# Tuning an antibody Fv against VrlI

The target is the putative VrlI protein of Enterococcus faecalis, or possibly one domain of it.

Target sequence: MALEVIDFKSKKDRKVNSKKIPPLKAIEVAKRKNVSAATVTRWMKREIDPLPAKRNGGLVRIEVDDLEEWYERNFI

Starting antibody: VH: EVQLVQSGAEVKKPGESLKISCKGSGYDFIIYRVGWVRQMPGKGLEWMGIIAPYEGFIRYSPSFQGQVTISADKSISTAYLQWSSLKASDTAMYYCARLPLLGRRYKDEEYWGQGTLVTVSS VL: QSVLTQPPSVSGAPGQRVTISCTGSSSLMGRRNRVHWYQQLPGTAPKLLIYGNNERQSGVPDRFSGSKSGTSASLAITGLQSEDEADYYCQSNDRIGRRRVFGGGTKLTVL

Co-folded model of the target and the binder:
Amino acid sequence: MALEVIDFKSKKDRKVNSKKIPPLKAIEVAKRKNVSAATVTRWMKREIDPLPAKRNGGLVRIEVDDLEEWYERNFI
Amino acid sequence: EVQLVQSGAEVKKPGESLKISCKGSGYDFIIYRVGWVRQMPGKGLEWMGIIAPYEGFIRYSPSFQGQVTISADKSISTAYLQWSSLKASDTAMYYCARLPLLGRRYKDEEYWGQGTLVTVSS
Amino acid sequence: QSVLTQPPSVSGAPGQRVTISCTGSSSLMGRRNRVHWYQQLPGTAPKLLIYGNNERQSGVPDRFSGSKSGTSASLAITGLQSEDEADYYCQSNDRIGRRRVFGGGTKLTVL
């Protein structure tokens, strides 16, 4: 992984973070949102407005920007 | 065309109950959240809470938690805002809004009802 | 408690440019927060003008523009017209408090 944490502090001088984090696995989403992996699976399988994800066999990739936008429009 | 039509103005006394409505048409009601906004006379906009009709999910803004009930009846595409016991301080204009699904995959418009004026006075 | 702060009023003559500022805490005005702008014409429901900091809604003239930097967001109106006289609200979501927050509003007067 190139980046795991986005740090918003310190203007432009804080360049530790990129604008993009590598796509997340379902378990990483679960950890990030403090929910179970089963909950993330239910989010991806929702009939209405499912959490956007790409599946390749058993591998799941969830873009961070998609997750945060989806989470905000559903829970905030 | 998308429309949100709210119930008519109400004149009530303190202690009375009230349920106002917001009927959506021209879209699939269950896929969009409906939000409620209060505007007290001469004041700004205040977010009250949202409902996602498909899941029955409701989130209240903290100052409105326990003060009102938000609900929906999916069979008639209608969201509701209700009080069990009105106070004079509940005098305000109340708006409903269909919240957009803004994001990388969706670009939607936000639609508002015309407002319901609630007047609570002795 | 986190709030969005706007000037209570601004004014300008027809044809001029005005700006309306919106400031707040890092939970509302941080790098990942999106700021939205609403117009409320007298006696009408609010209307979304700008979403996602700088995107215009359908039908909004390009003389309305939004921007956001670090600690603040701004709505700019150029070529000011009498029909622009309204109340304007910024809006952001408090990601920590999980609530939608409107600014206090700004009354724009066209002289």

The site centers on the target's last helix and tail, from D65 to I76, along with K33 and the stretch from R42 to D49. Antibody residues are marked HC (heavy chain) or LC (light chain) and numbered sequentially along each chain. Every structure and effect on binding here comes from a model that predicts and scores the interface, and none is measured.

## 1. LC positions 98 and 99

Substituting R to K at position 98 and R to V at position 99, in CDR-L3, makes predicted binding stronger. LC R98 hydrogen-bonds to target Y71, whereas LC K98 rests against target I76, near the like charge of target K33. LC position 99 only grazes I76 with either side chain.

Elsewhere, HC R33 gains a hydrogen bond to the target's I76 backbone, and HC Y54 and E55 settle against target R46 and F75, respectively. A closer overall fit may explain the gain, though neither substitution can be credited alone. This variant becomes the working design.

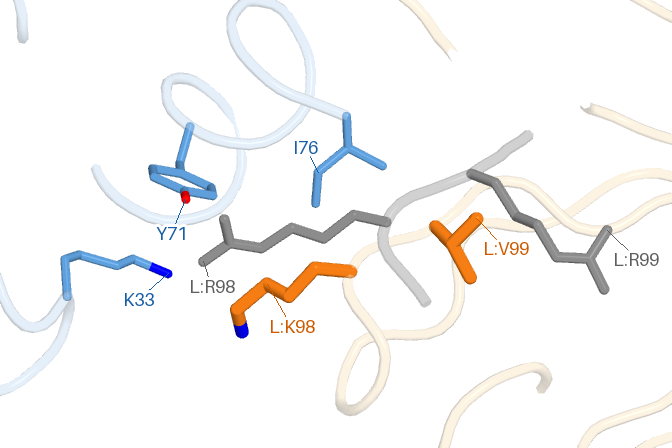
LC R to K at position 98 and R to V at position 99, with old side chains gray, new ones orange, and target K33, Y71 and I76 blue. The close-ups each come from a single predicted structure, whose polar contacts are dashed; a bond that most other predictions lack is treated as absent in the text.

## 2. LC positions 93 and 98

With N to K at position 93 and K to M at position 98, the variant is inferior by the score. LC N93 hydrogen-bonds to target E72, while the longer lysine bonds to the backbone of target E72 and I76. LC M98 keeps the I76 contact and removes the charge near target K33.

However, the antibody shifts, and HC R33 leaves target R73 and approaches the positive target R46, which may outweigh any local benefit. Neither substitution is kept.

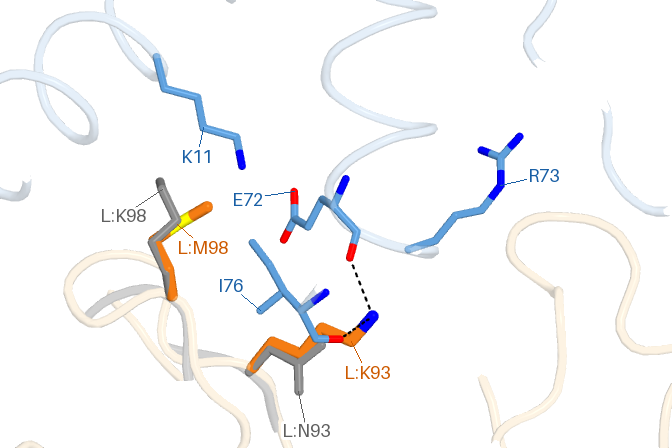
LC N to K at position 93 and K to M at position 98, with target K11, E72, R73 and I76 and the old antibody overlaid on the new pose.

## 3. LC positions 93 and 100

Pairing N to D at position 93 with R to V at position 100 leaves predicted binding far weaker. In the working design, LC N93 hydrogen-bonds to target E72, and LC R100 to the target's I76 backbone. The variant cannot be placed reliably, so repulsion between the new aspartate and E72 is only a possibility. The working design stands.

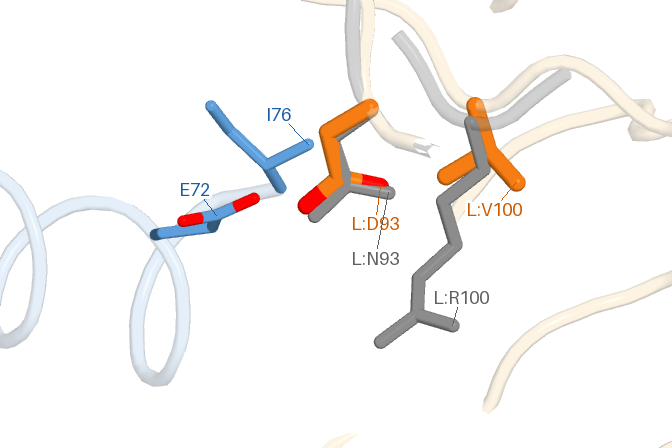
LC N to D at position 93 and R to V at position 100, overlaid on the earlier pose with target E72 and I76.

## 4. HC positions 50 and 57

In CDR-H2, I to M at position 50 and F to W at position 57 give a variant that is inferior by the score. HC I50 and F57 both lie against target F75. Afterward, in a shifted pose, HC M50 retains only target I76 and HC W57 merely brushes target N74. Losing the nonpolar cover on F75 is a likely cost, and the pair is dropped.

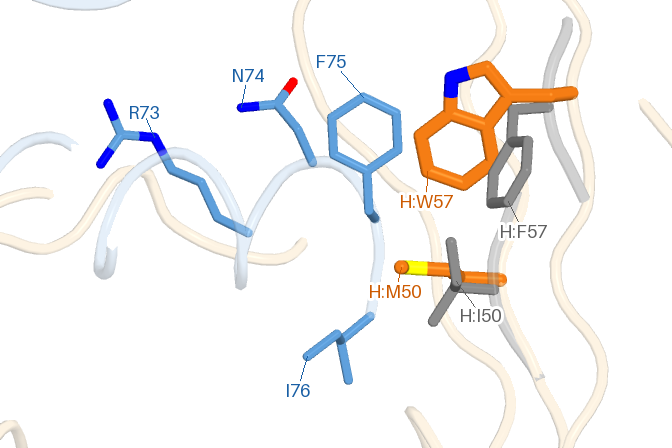
HC I to M at position 50 and F to W at position 57, with target R73 through I76 and the old antibody overlaid on the new pose.

## 5. HC position 101

Changing L to F at position 101, in CDR-H3, leaves predicted binding about the same. HC L101 skims target D49 and R73, while the larger ring meets target I48, D49 and N74 as the pose adjusts. The contacts do not explain why this brings no gain. Leucine stays.

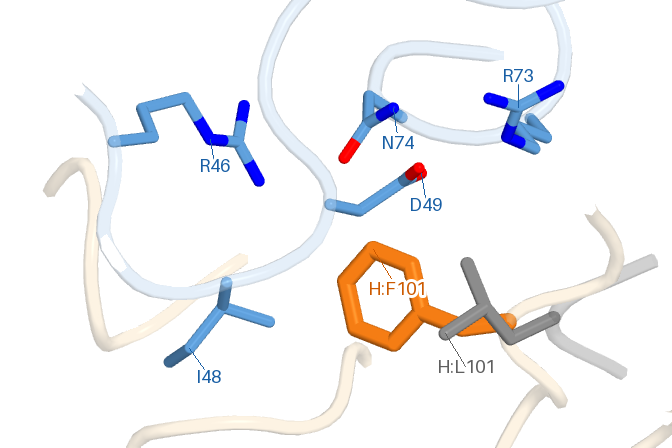
HC L to F at position 101, with target R46, I48, D49, R73 and N74.

## 6. HC position 54 and LC position 100

The variant with HC Y to Q at position 54 and LC R to K at position 100 is superior by the score. HC Y54 lies against target R46 and I48 and hydrogen-bonds to the target's E47 backbone, whereas glutamine hardly reaches that loop. LC K100 stays against target I76 but lacks arginine's bond to its backbone.

Contacts are lost, so they do not account for the improvement. Both substitutions enter the working design.

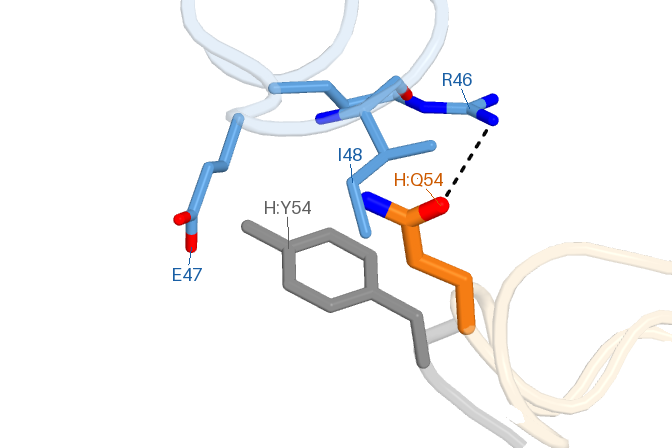
HC Y to Q at position 54, with target R46, E47 and I48.

## 7. HC position 54 and LC position 32

After HC Q to W at position 54 and LC R to W at position 32, predicted binding is weaker. HC W54 turns a faint touch on target I48 into packing. LC R32, in CDR-L1, has no steady partner in the working design, while its replacement meets target I21, V64, D65 and E68.

The antibody moves, separating HC I50 and E55 from target F75 and costing HC R33 its packing on target N74. The bulky rings seem to gain outer contacts at the expense of central ones, and neither is retained.

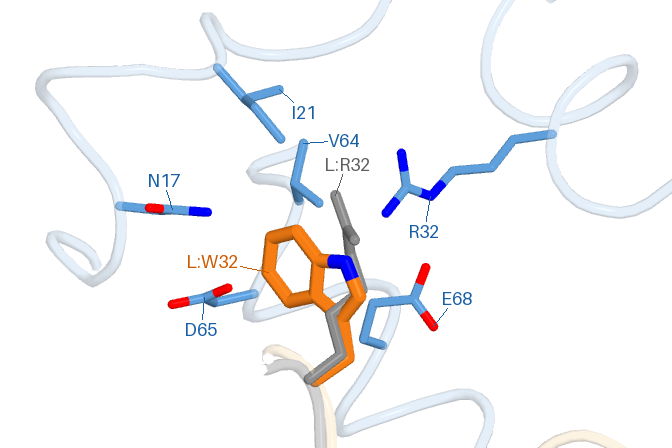
LC R to W at position 32, with target residues including I21, V64, D65 and E68 and the old antibody overlaid on the new pose.

## 8. HC positions 55 and 103

Combining E to Q at position 55 with G to V at position 103 proves far inferior by the score. HC Q55 still lies against target F75 but, being neutral, loses glutamate's salt bridge to target R46. HC G103 grazes target R73, and valine finds no lasting partner.

The pose changes, and HC R59 loses its bond to the target's F75 backbone. The missing charge is a plausible cause, although valine could also constrain CDR-H3. Both substitutions are discarded.

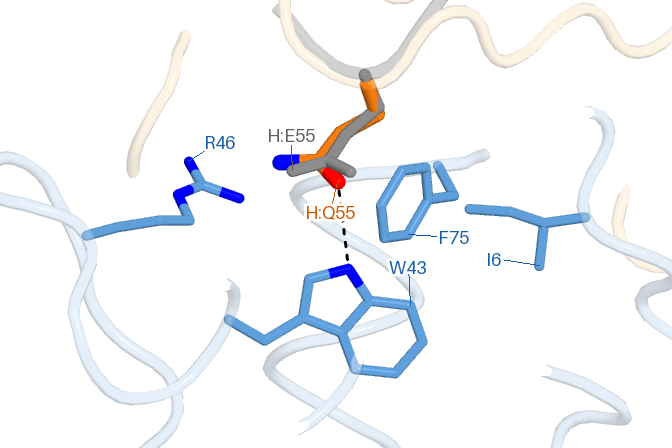
HC E to Q at position 55, with target I6, W43, R46 and F75 and the old antibody overlaid on the new pose.

## 9. HC position 52

A single substitution in CDR-H2, A to N at position 52, yields stronger predicted binding. Alanine scarcely reaches target N74, but the asparagine amide hydrogen-bonds to its backbone. As the pose adjusts, HC Q54 settles against target R46 and HC E55 gains a salt bridge to target R42, while HC Y106 leaves target D49. A compact polar group appears to suit this spot, and it joins the working design.

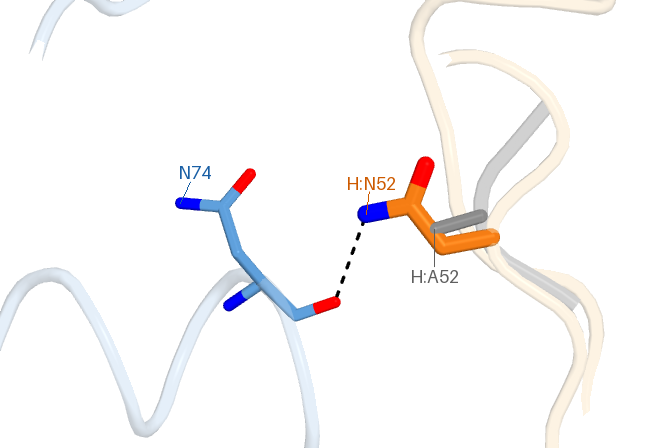
HC A to N at position 52, with target N74.

## 10. HC position 31

In CDR-H1, I to Y at position 31 is roughly level by the score. Although the pose shifts, both side chains rest on target I48, suggesting that either supplies enough nonpolar surface. Isoleucine remains.

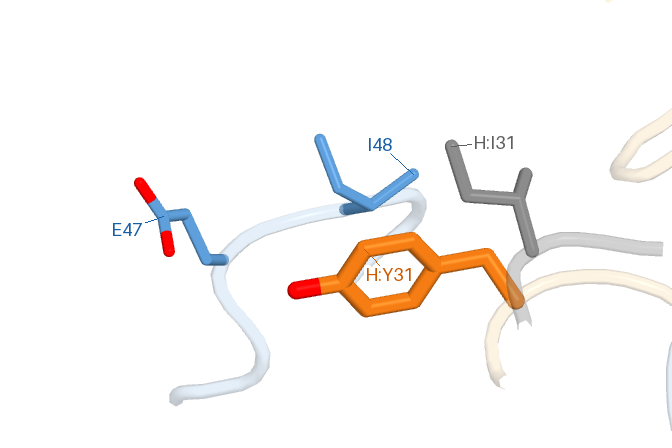
HC I to Y at position 31, with target E47 and I48.

## 11. HC position 103

With G to A at position 103, predicted binding is essentially unchanged. Alanine sits more closely against target R73 than glycine does, and HC L101 and Y106 reach target D49 in a shifted pose. A methyl group seems tolerated without being useful, so glycine stays.

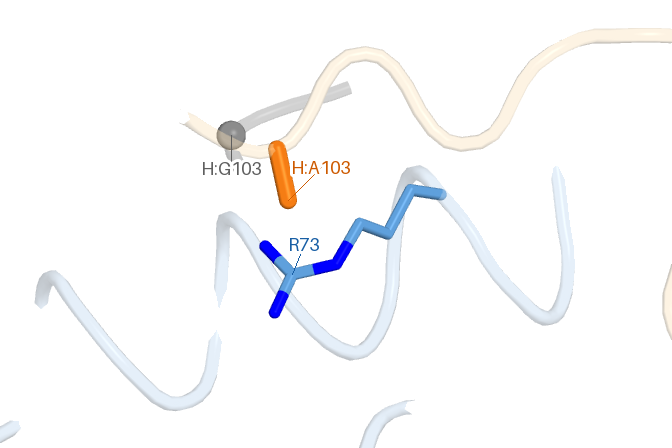
HC G to A at position 103, with target R73.

## 12. HC position 52

Substituting N to Y at position 52 makes predicted binding much weaker. HC N52 bonds to the target's N74 backbone, while the variant has no trustworthy pose. Since alanine and asparagine both fit, tyrosine is probably too large. The working design keeps asparagine.

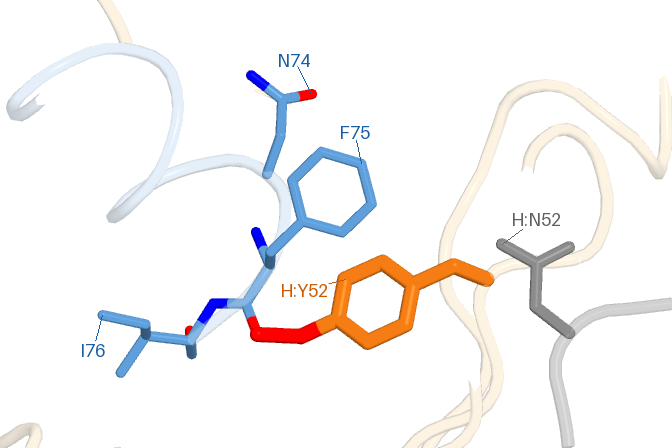
HC N to Y at position 52, with target N74, F75 and I76.

## 13. HC position 101

The variant with L to H at position 101 scores about the same as the working design. The pose shifts, and histidine leans on target D49, which leucine only skims. As with phenylalanine, closer contact here brings no clear benefit, and leucine is retained.

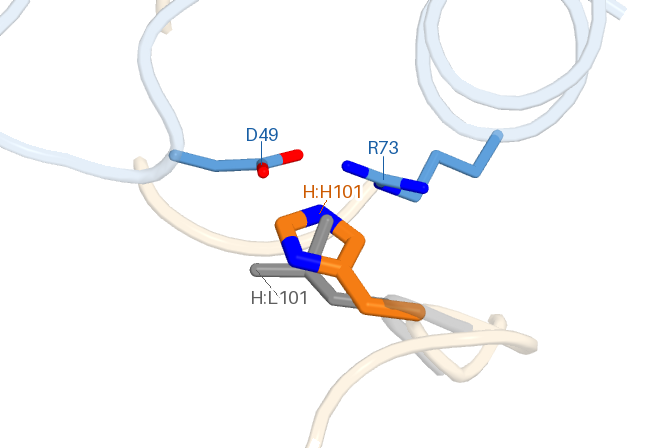
HC L to H at position 101, with target D49 and R73.

## 14. HC positions 33 and 102

Together, R to W at position 33 and L to D at position 102 are far inferior by the score. HC R33, in CDR-H1, hydrogen-bonds to the backbone of target R73 and I76 and lies along R73 and N74. HC L102 only brushes target R73.

The variant's placement is too uncertain to assign contacts. Losing the arginine is the likelier cause, but the added negative charge may contribute. Neither substitution carries forward.

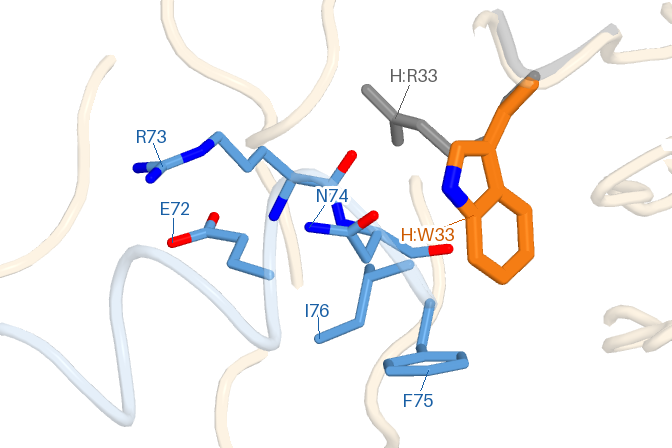
HC R to W at position 33, overlaid on the earlier pose with target E72 through I76.

## 15. HC position 57

Changing F to N at position 57 gives far weaker predicted binding. HC F57 presses against target F75, which the smaller, polar asparagine hardly reaches. HC N52 also loses its backbone bond, and HC R33 and Q54 lose packing on target R73 and R46, respectively. The ring therefore seems to support neighboring contacts too, and it stays.

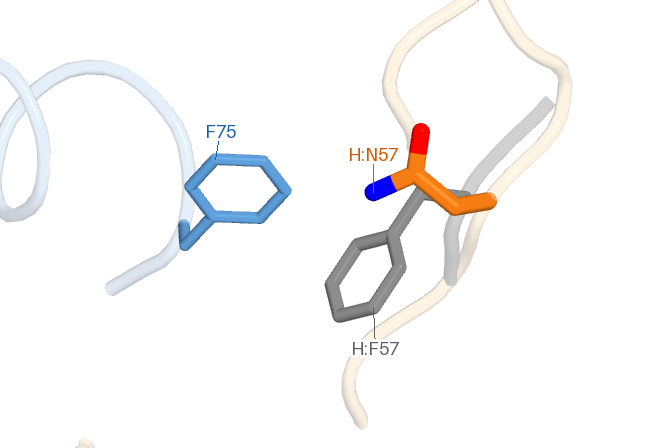
HC F to N at position 57, with target F75 and the old antibody overlaid on the new pose.

## The resulting design

Variant 9 is the best overall. It carries HC N52 and Q54 with LC K98, V99 and K100. Its predicted binding is far stronger than the starting antibody's, and its interface is modelled with moderate confidence.

Final sequence: VH: EVQLVQSGAEVKKPGESLKISCKGSGYDFIIYRVGWVRQMPGKGLEWMGIINPQEGFIRYSPSFQGQVTISADKSISTAYLQWSSLKASDTAMYYCARLPLLGRRYKDEEYWGQGTLVTVSS VL: QSVLTQPPSVSGAPGQRVTISCTGSSSLMGRRNRVHWYQQLPGTAPKLLIYGNNERQSGVPDRFSGSKSGTSASLAITGLQSEDEADYYCQSNDRIGKVKVFGGGTKLTVL

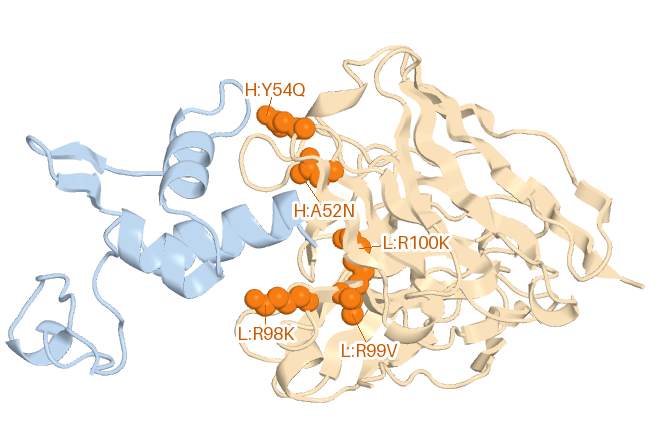
The final complex, with the target pale blue, the antibody pale orange and side chains that differ from the start as orange spheres.

## What this target wants

The predictions favor a binder that holds the target's tail through both backbone and side chains. HC R33, N52 and R59 supply hydrogen bonds to the backbone from target R73 to I76. Nonpolar HC I50 and F57 cover target F75, while LC N93, K98 and K100 flank target I76. Nearby, the predictions favor an acidic HC E55 facing target R42 and R46, and a neutral amide at LC position 93 beside target E72.

Single substitutions give the clearest support for asparagine at HC position 52 and phenylalanine at HC position 57. The other preferences rest on paired changes or on contacts alone. HC positions 31, 101 and 103 accept the single substitutions tried without benefit.

The predictions argue against a large ring at HC position 52, a small polar residue at HC position 57 and, less certainly, removing the charge of HC R33 or E55. They also disfavor added bulk that wins outer contacts while loosening the hold on target F75.